Our target was a Nif11 domain-containing protein from Rubrobacteraceae.

Here is the target sequence: MERQEGTGGYRRDEALMAVARLSISDADFLRGMKRDPASTLWQYGFALSPQEMREAEDFLGNRRDAGDDDIREDLEREIRASAERRIWNN

And here is the starting nanobody, numbered sequentially along its chain: QVQLVETGGGLVQAGGSLRLSCAASGSTSSILPVGWFRQAPGKEREFVATITWSEGYTYYADSVKGRFTISRDNGKNMVYLQMHSLKPEDTAIYYCAAKLRGSYSRSEKNIYWGQGTQVTVSS

Computed backbone of the complex, before any changes:
């Protein structure tokens, strides 16, 4: 179930999922996010909340020594888990 | 469709302050973030700060955190960059830019740039 207006809502989940999907599919984007997330998000047209930005930065910071394929695998897992939560939280 | 005009640049001594302004006009309802960038001679343009148009969330390059503040005035379609504790390394042409709502891509067709304003910090 997606949350309505009081909990950040459907659009926030889609923004982070879009960042994750683009990180999987676009090597330049992933490299940019590892180097300078704020500049990269601006360049690609994302407008994340402070909480969403912290989540993205924490995800990448926890994986600074990981290879790109490992990061992409973890991102795929997060996308799948997010989709399952929506189904169960109806 | 969107025009941006920067003002407020000039010559200032190290340690001084300047306030840059960016006036937006045209079809501004589609603007998502507005950012400030700068380019020193012989260097690539670099990100300085951004503010999201509707929400007012701000993000800064590490090199300017604590010294620069980006803000906006909703009623005047203005974005400001307040600069304090200026260093010679801050010398550059400063540009404001607006990215319009669209697909998540690096496409420049959705980006509008101002003409730039020169900031010179003397030692």
């Amino acid at each position: 179930m997606e949350r309505q207006e009081g909990t950040g809502g459907y659009r926030r989940d889609e923004a982070l999922m879009a960042v994750a999907r683009l990180s999987i599919s676009d090597a330049d984007f992933l490299r940019g996010m590892k180097r300078d997330p704020a500049s990269t998000l601006w360049q690609y047209g994302f407008a994340l909340s402070p909480q969403e930005m912290r989540e993205a930065e924490d995800f990448l910071g926890n994986r600074r020594d990981a290879g790109d394929d490992d990061i992409r695998e973890d991102l795929e897992r997060e996308i799948r888990a997010s989709a399952e939560r929506r189904i169960w939280n109806n | 469709q969107v025009q941006l005009v920067e003002t407020g640049g000039g010559l200032v001594q190290a340690g001084g302050s300047l306030r840059l302004s960016c006036a937006a006009s045209g079809s501004t309802s589609s603007i998502l973030p507005v950012g400030w960038f700068r380019q020193a001679p012989g260097k690539e343009r670099e990100f300085v700060a951004t503010i999201t148009w509707s929400e007012g969330y701000t993000y800064y390059a590490d090199s300017v955190k604590g010294r620069f503040t980006i803000s906006r005035d909703n009623g005047k379609n203005m974005v400001y960059l307040q600069m304090h504790s200026l260093k010679p390394e801050d010398t550059a042409i400063y540009y404001c830019a607006a990215k319009l709502r669209g697909s998540y891509s690096r496409s420049e067709k959705n980006i509008y740039w101002g003409q730039g304003t020169q900031v010179t910090v003397s030692s």

Nothing here was measured; every structure and every outcome is a computed prediction.

The first trial made two substitutions in the nanobody's CDR3, A97W and I111K, where both original residues rested against the target's Trp42. Binding probably deteriorated, and the starting design remained our template, the design on which the next trial was built. The variant could not be placed on the target with confidence. A bulky ring may have crowded Trp42, or a charge may have replaced useful hydrophobic contact, but we could not separate the two.

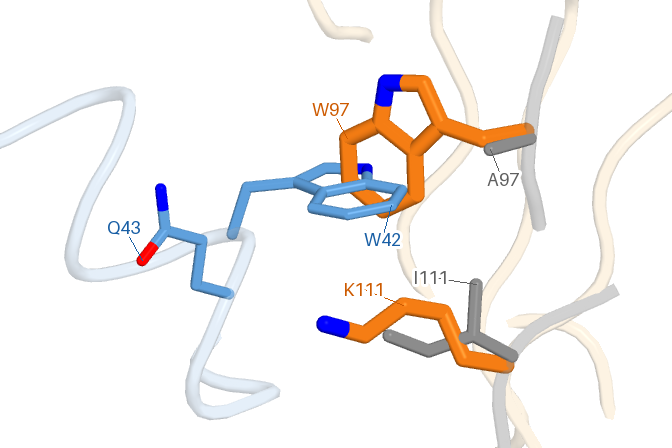
A97W and I111K beside the target's Trp42 and Gln43, with old side chains in gray, new ones in orange and target residues in blue. The close-ups each come from a single predicted structure, whose polar contacts are dashed; the description keeps to bonds found in a majority of the models.

Next came S105A, in CDR3, where the serine's backbone formed a hydrogen bond with the backbone of the target's Tyr44. The binder bearing S105A was predicted to stick less well than the template, and no reliable pose emerged. Alanine has the same backbone groups, so that bond does not explain the result. Perhaps the serine hydroxyl helped to shape the loop.

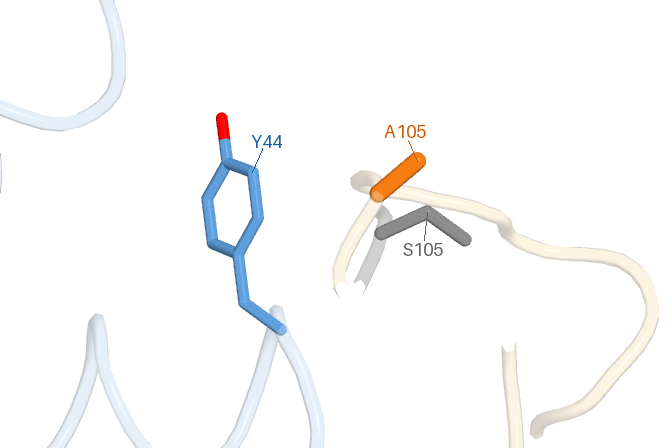
S105A next to the target's Tyr44.

Trial three returned to the binder's Ala97, which touched the target's Trp42, with the single substitution A97S. Predicted affinity stood below that of the template, and the binding position was uncertain. Serine is scarcely larger than alanine, so polarity was the likelier problem: a hydroxyl gives up water to sit against a ring, and may find no partner there.

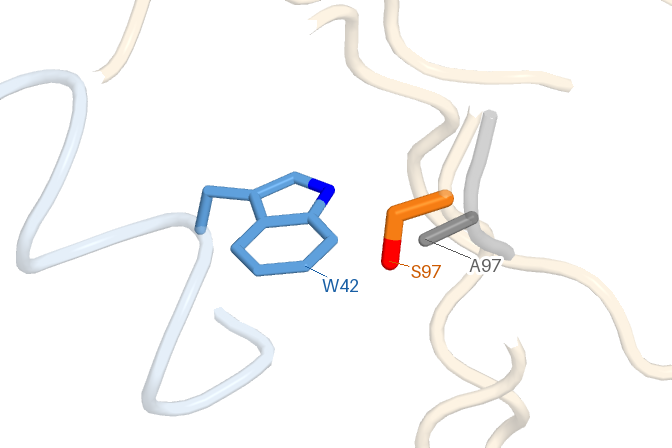
A97S and the target's Trp42.

Then we had Y104K, replacing a CDR3 tyrosine that lay against the target's Ala18 and Phe46. Compared with the template, it was predicted to reduce affinity, and the model offered no dependable complex. Those target side chains are both nonpolar, and a broad ring presumably covered them better than a thin chain ending in a charge.

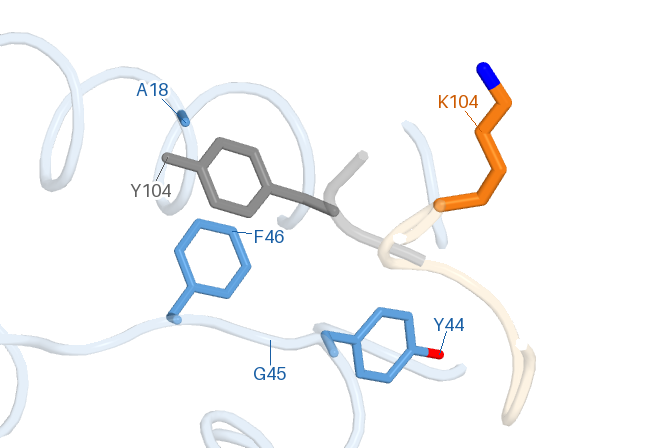
Y104K with the target's Ala18, Tyr44, Gly45 and Phe46.

Trial five took us to CDR1 with P33D, at a proline that also leaned on the target's Trp42. Carrying P33D, the nanobody was probably a weaker binder than the template, and it had no well-defined pose. Aspartate is costly to take out of water, and the tryptophan likely offered it little in return.

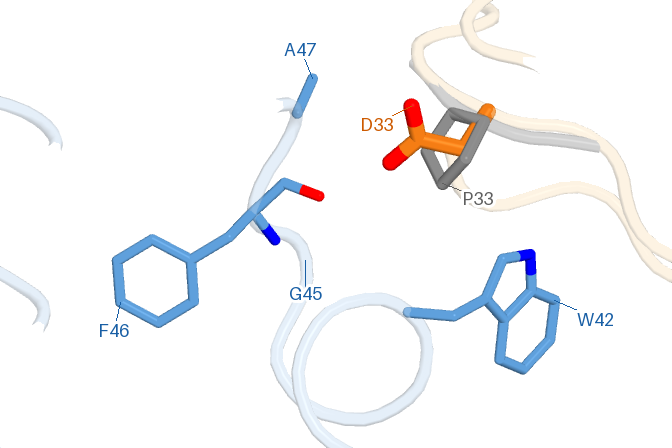
P33D near the target's Trp42, Gly45, Phe46 and Ala47.

Trial six paired A98S with R106K, both in CDR3. The alanine only grazed the target's Trp42, while the arginine lay against its Tyr44. For this variant, binding probably declined, and we kept the starting design. With no trustworthy complex to inspect, this trial alone could not tell us which substitution was responsible.

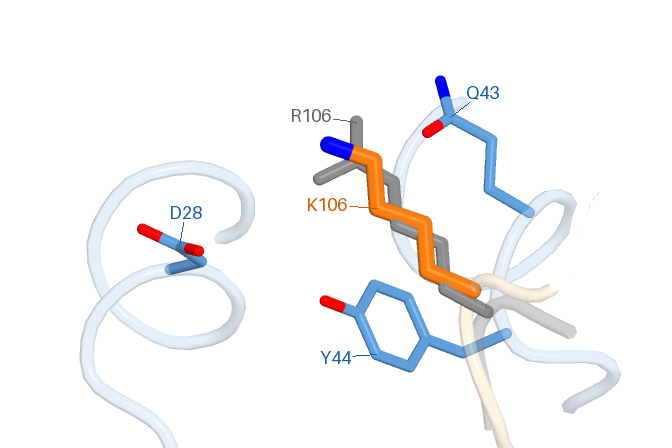
R106K beside the target's Asp28, Gln43 and Tyr44.

Now consider K99F. This CDR3 lysine hydrogen-bonded to the backbone of the target's Gln43 and ran alongside its Tyr44 and Gly45. The binder bearing K99F was expected to hold the target less well than the template, and its placement was unresolved. A lysine can lay its carbon chain along a surface and donate a hydrogen bond at the tip, whereas a rigid phenyl ring probably could not fill both roles.

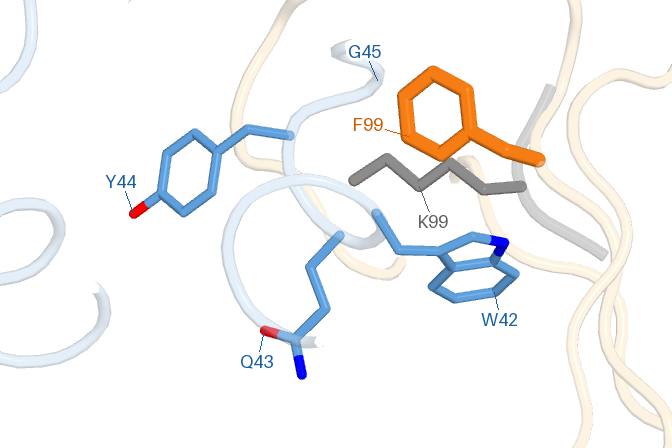
K99F with the target's Trp42, Gln43, Tyr44 and Gly45.

Trial eight made R106K by itself, at the arginine that touched the target's Tyr44. Predicted affinity stood above that of the template, so this variant became the new template. The lysine still rested on Tyr44, and the contacts gave no clear reason for the gain. Notice what this suggested about trial six, though: A98S was the likely liability in that pair.

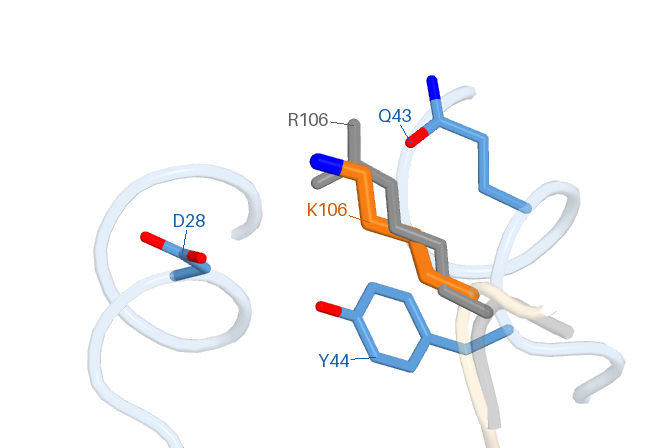
R106K with the target's Asp28, Gln43 and Tyr44.

On that background came P33I, again at the CDR1 proline touching the target's Trp42. It was predicted to enhance affinity greatly, and it was carried forward. The isoleucine kept the Trp42 contact and also reached the target's Ala47. Elsewhere, the binder's Leu32 now met the target's Gly45 and Ala47, and its Thr50 met Trp42. A branched hydrophobic side chain, on a backbone freed from the proline ring, may have let the surface settle closer. Together with P33D, this suggested that nonpolar character mattered here more than proline itself.

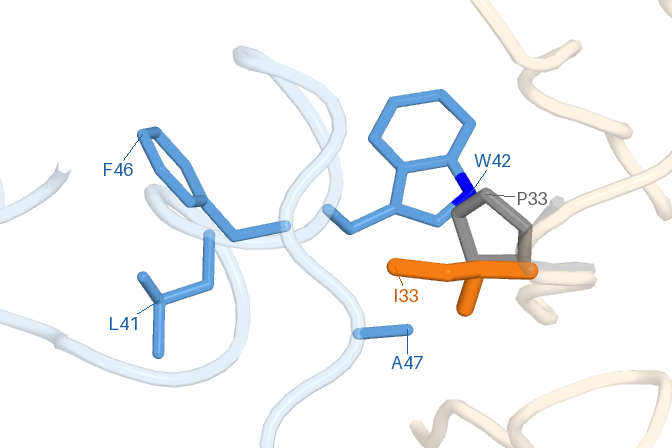
P33I among the target's Leu41, Trp42, Phe46 and Ala47.

Trial ten was K106W. In the current template, this CDR3 lysine formed a salt bridge with the target's Asp28 and lay along its Gln43 and Tyr44. Carrying K106W, the nanobody was probably a far weaker binder, and no convincing pose was found. Tryptophan cannot make that salt bridge, and its bulk may also have fitted poorly where a slender, flexible chain had been.

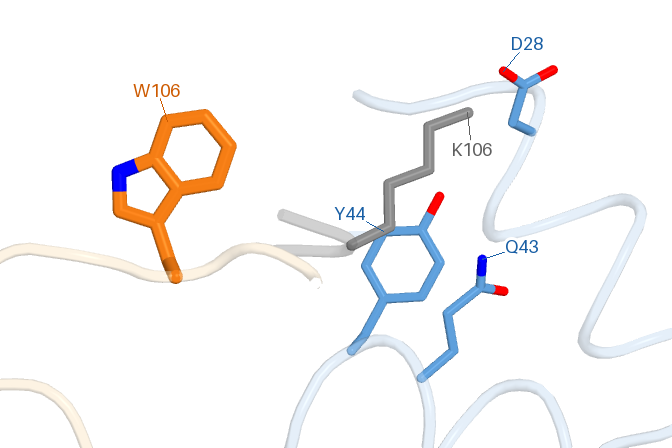
K106W beside the target's Asp28, Gln43 and Tyr44.

We moved to CDR2 with Y59R. The tyrosine touched the target's Ala38 and Met53 and hydrogen-bonded to the backbone of its Leu48 and Ser49. Binding probably deteriorated sharply, and the complex could not be modelled reliably. Arginine can donate hydrogen bonds too, but it likely could not match a ring that covered nonpolar surface while holding a hydroxyl in position.

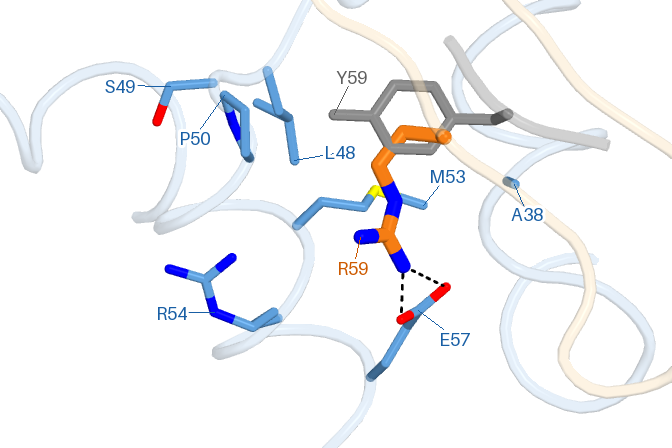
Y59R with target residues including Ala38, Leu48, Ser49, Pro50 and Met53.

Trial twelve combined L32I in CDR1 with Y57W in CDR2. The leucine touched the target's Gly45 and Ala47, and the tyrosine its Ser49 and Pro50. The binder bearing both was predicted to stick better than the template, and took its place. Its Ile32 kept only Gly45, while its Trp57 spread across the target's Arg12, Ala47, Leu48, Ser49 and Pro50, and the backbone of its Ala97 gained a hydrogen bond to Trp42.

There were losses as well: the binder's Ile33 left Ala47, its Tyr104 left Ala18, and its Ser105 lost the backbone bond to Tyr44. The wider reach of the indole ring is a tempting explanation for the gain, but neither substitution was tried alone.

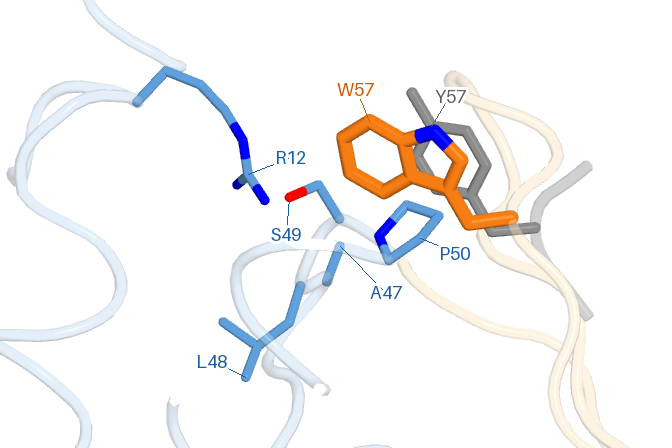
Y57W with the target's Arg12, Ala47, Leu48, Ser49 and Pro50.

Next was T50Y, at a CDR2 threonine that sat against the target's Trp42. Predicted affinity fell below that of the template. Yet the tyrosine touched the target's Ala38 and Trp42 and hydrogen-bonded to its Phe46 backbone, and the contacts just lost by the binder's Ile33, Tyr104 and Ser105 returned. In exchange, the binder's Ala97 lost its hydrogen bond to Trp42, and its Lys99 came away from Trp42 and Tyr44. The larger ring may have shifted the fit, so that its own new contacts came at its neighbors' expense.

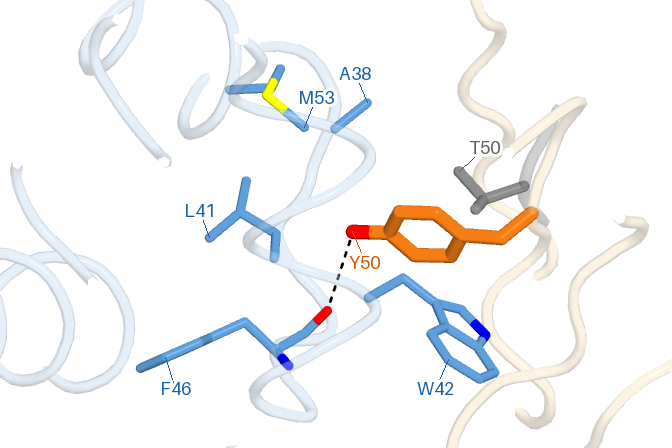
T50Y among the target's Ala38, Leu41, Trp42, Phe46 and Met53.

Trial fourteen was R101N, at a CDR3 arginine that just brushed the target's Glu5. It was predicted to leave affinity about the same, and the template stayed as it was. The asparagine made no lasting contact with the target. Opposite charges close together can look important, but this pair apparently contributed little.

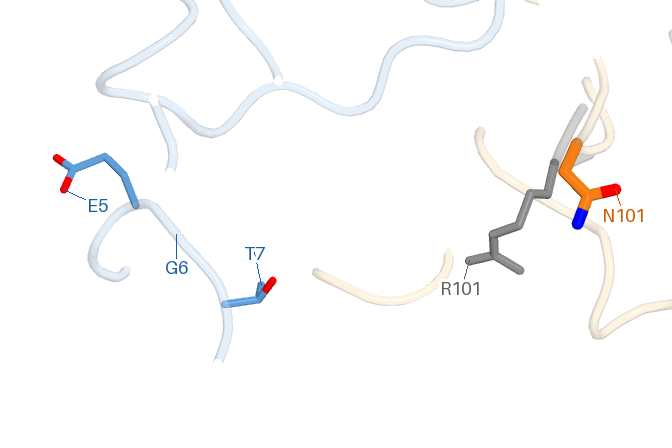
R101N near the target's Glu5, Gly6 and Thr7.

One position along in CDR3 came G102P, at a glycine with no persistent target contact. Carrying G102P, the nanobody was probably a much weaker binder than the template, and its pose was in doubt. Lost contacts could not explain that. Glycine allows backbone angles that proline forbids, so the loop may have been unable to take its binding shape.

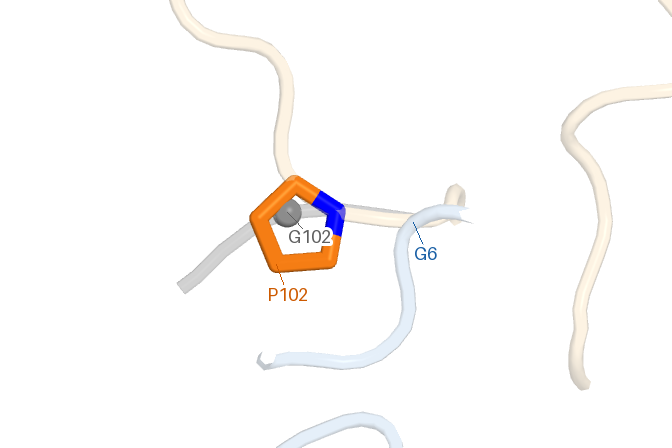
G102P near the target's Gly6.

The same glycine, still making no steady contact, was then replaced in G102Y. Binding probably deteriorated severely, again without a credible pose. Tyrosine restricts the backbone much less than proline does, so the two results together suggested that the loop needed glycine's particular flexibility, or simply had no room for a side chain.

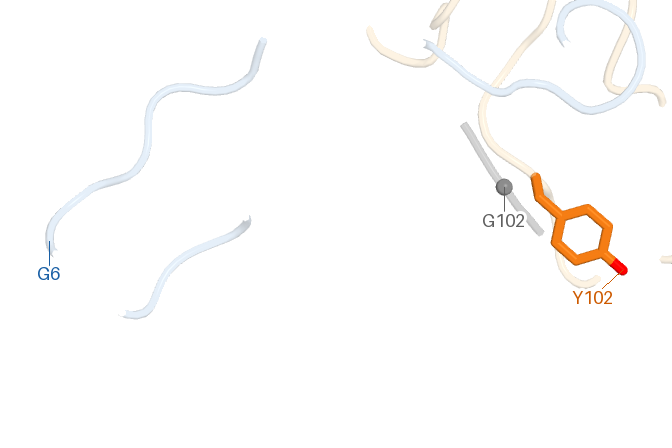
G102Y near the target's Gly6.

Trial seventeen combined T50F in CDR2 with A97V in CDR3. Both original residues touched the target's Trp42, and the alanine's backbone also hydrogen-bonded to it. The binder bearing this pair was expected to stick far less well than the template, and could not be positioned with any certainty. We could not assign the loss to either substitution, but crowding around Trp42 would agree with the earlier trials that enlarged these positions.

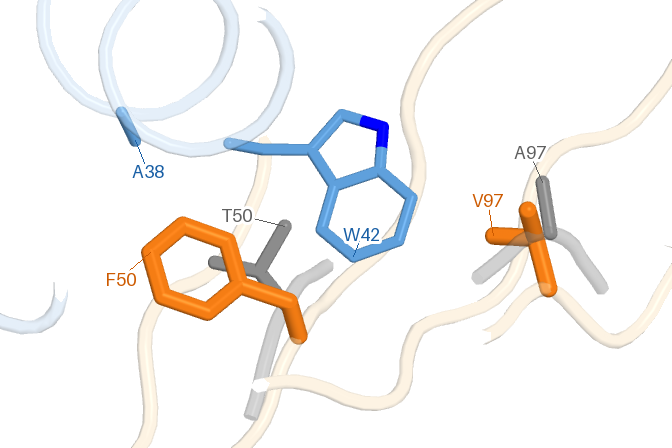
T50F and A97V beside the target's Ala38 and Trp42.

That left the design from trial twelve as the best overall, carrying L32I, P33I, Y57W and R106K. It was predicted to bind far better than the starting nanobody, with a confidently modelled interface.

Here is its sequence: QVQLVETGGGLVQAGGSLRLSCAASGSTSSIIIVGWFRQAPGKEREFVATITWSEGWTYYADSVKGRFTISRDNGKNMVYLQMHSLKPEDTAIYYCAAKLRGSYSKSEKNIYWGQGTQVTVSS

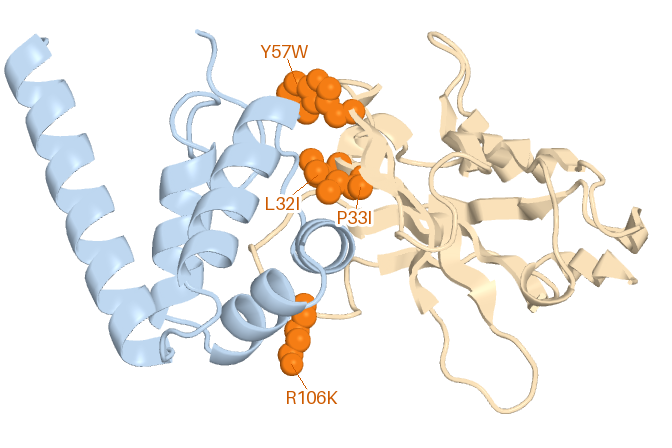
The whole final complex, with the target in pale blue, the binder in pale orange and side chains that differ from the start as orange spheres.

So what did this target want from a binder? Above all, the predictions favored a snug, largely nonpolar surround for its Trp42. The binder supplied Ile33, Thr50, Ala97, the chain of Lys99 and Ile111, along with framework residues Phe37 and Trp113, which were never varied. Position 33 did best with a branched hydrophobic side chain, while positions 50 and 97 did best staying small.

Along the target's stretch from Phe46 to Met53, the predictions favored aromatic binder residues: Tyr104 against Phe46, Tyr59 for both packing and hydrogen bonds to the target's backbone, and Trp57, which arrived together with Ile32. They also favored lysine at binder position 99, bonding to the Gln43 backbone, and at 106, pairing with Asp28. Gly102 and Ser105 were best kept, probably for the shape of CDR3, while position 101 tolerated a change.

And the predictions argued against polar or charged replacements beside Trp42, extra bulk at binder positions 50 and 97, rings in place of those lysines, and positive charges in place of Tyr59 or Tyr104.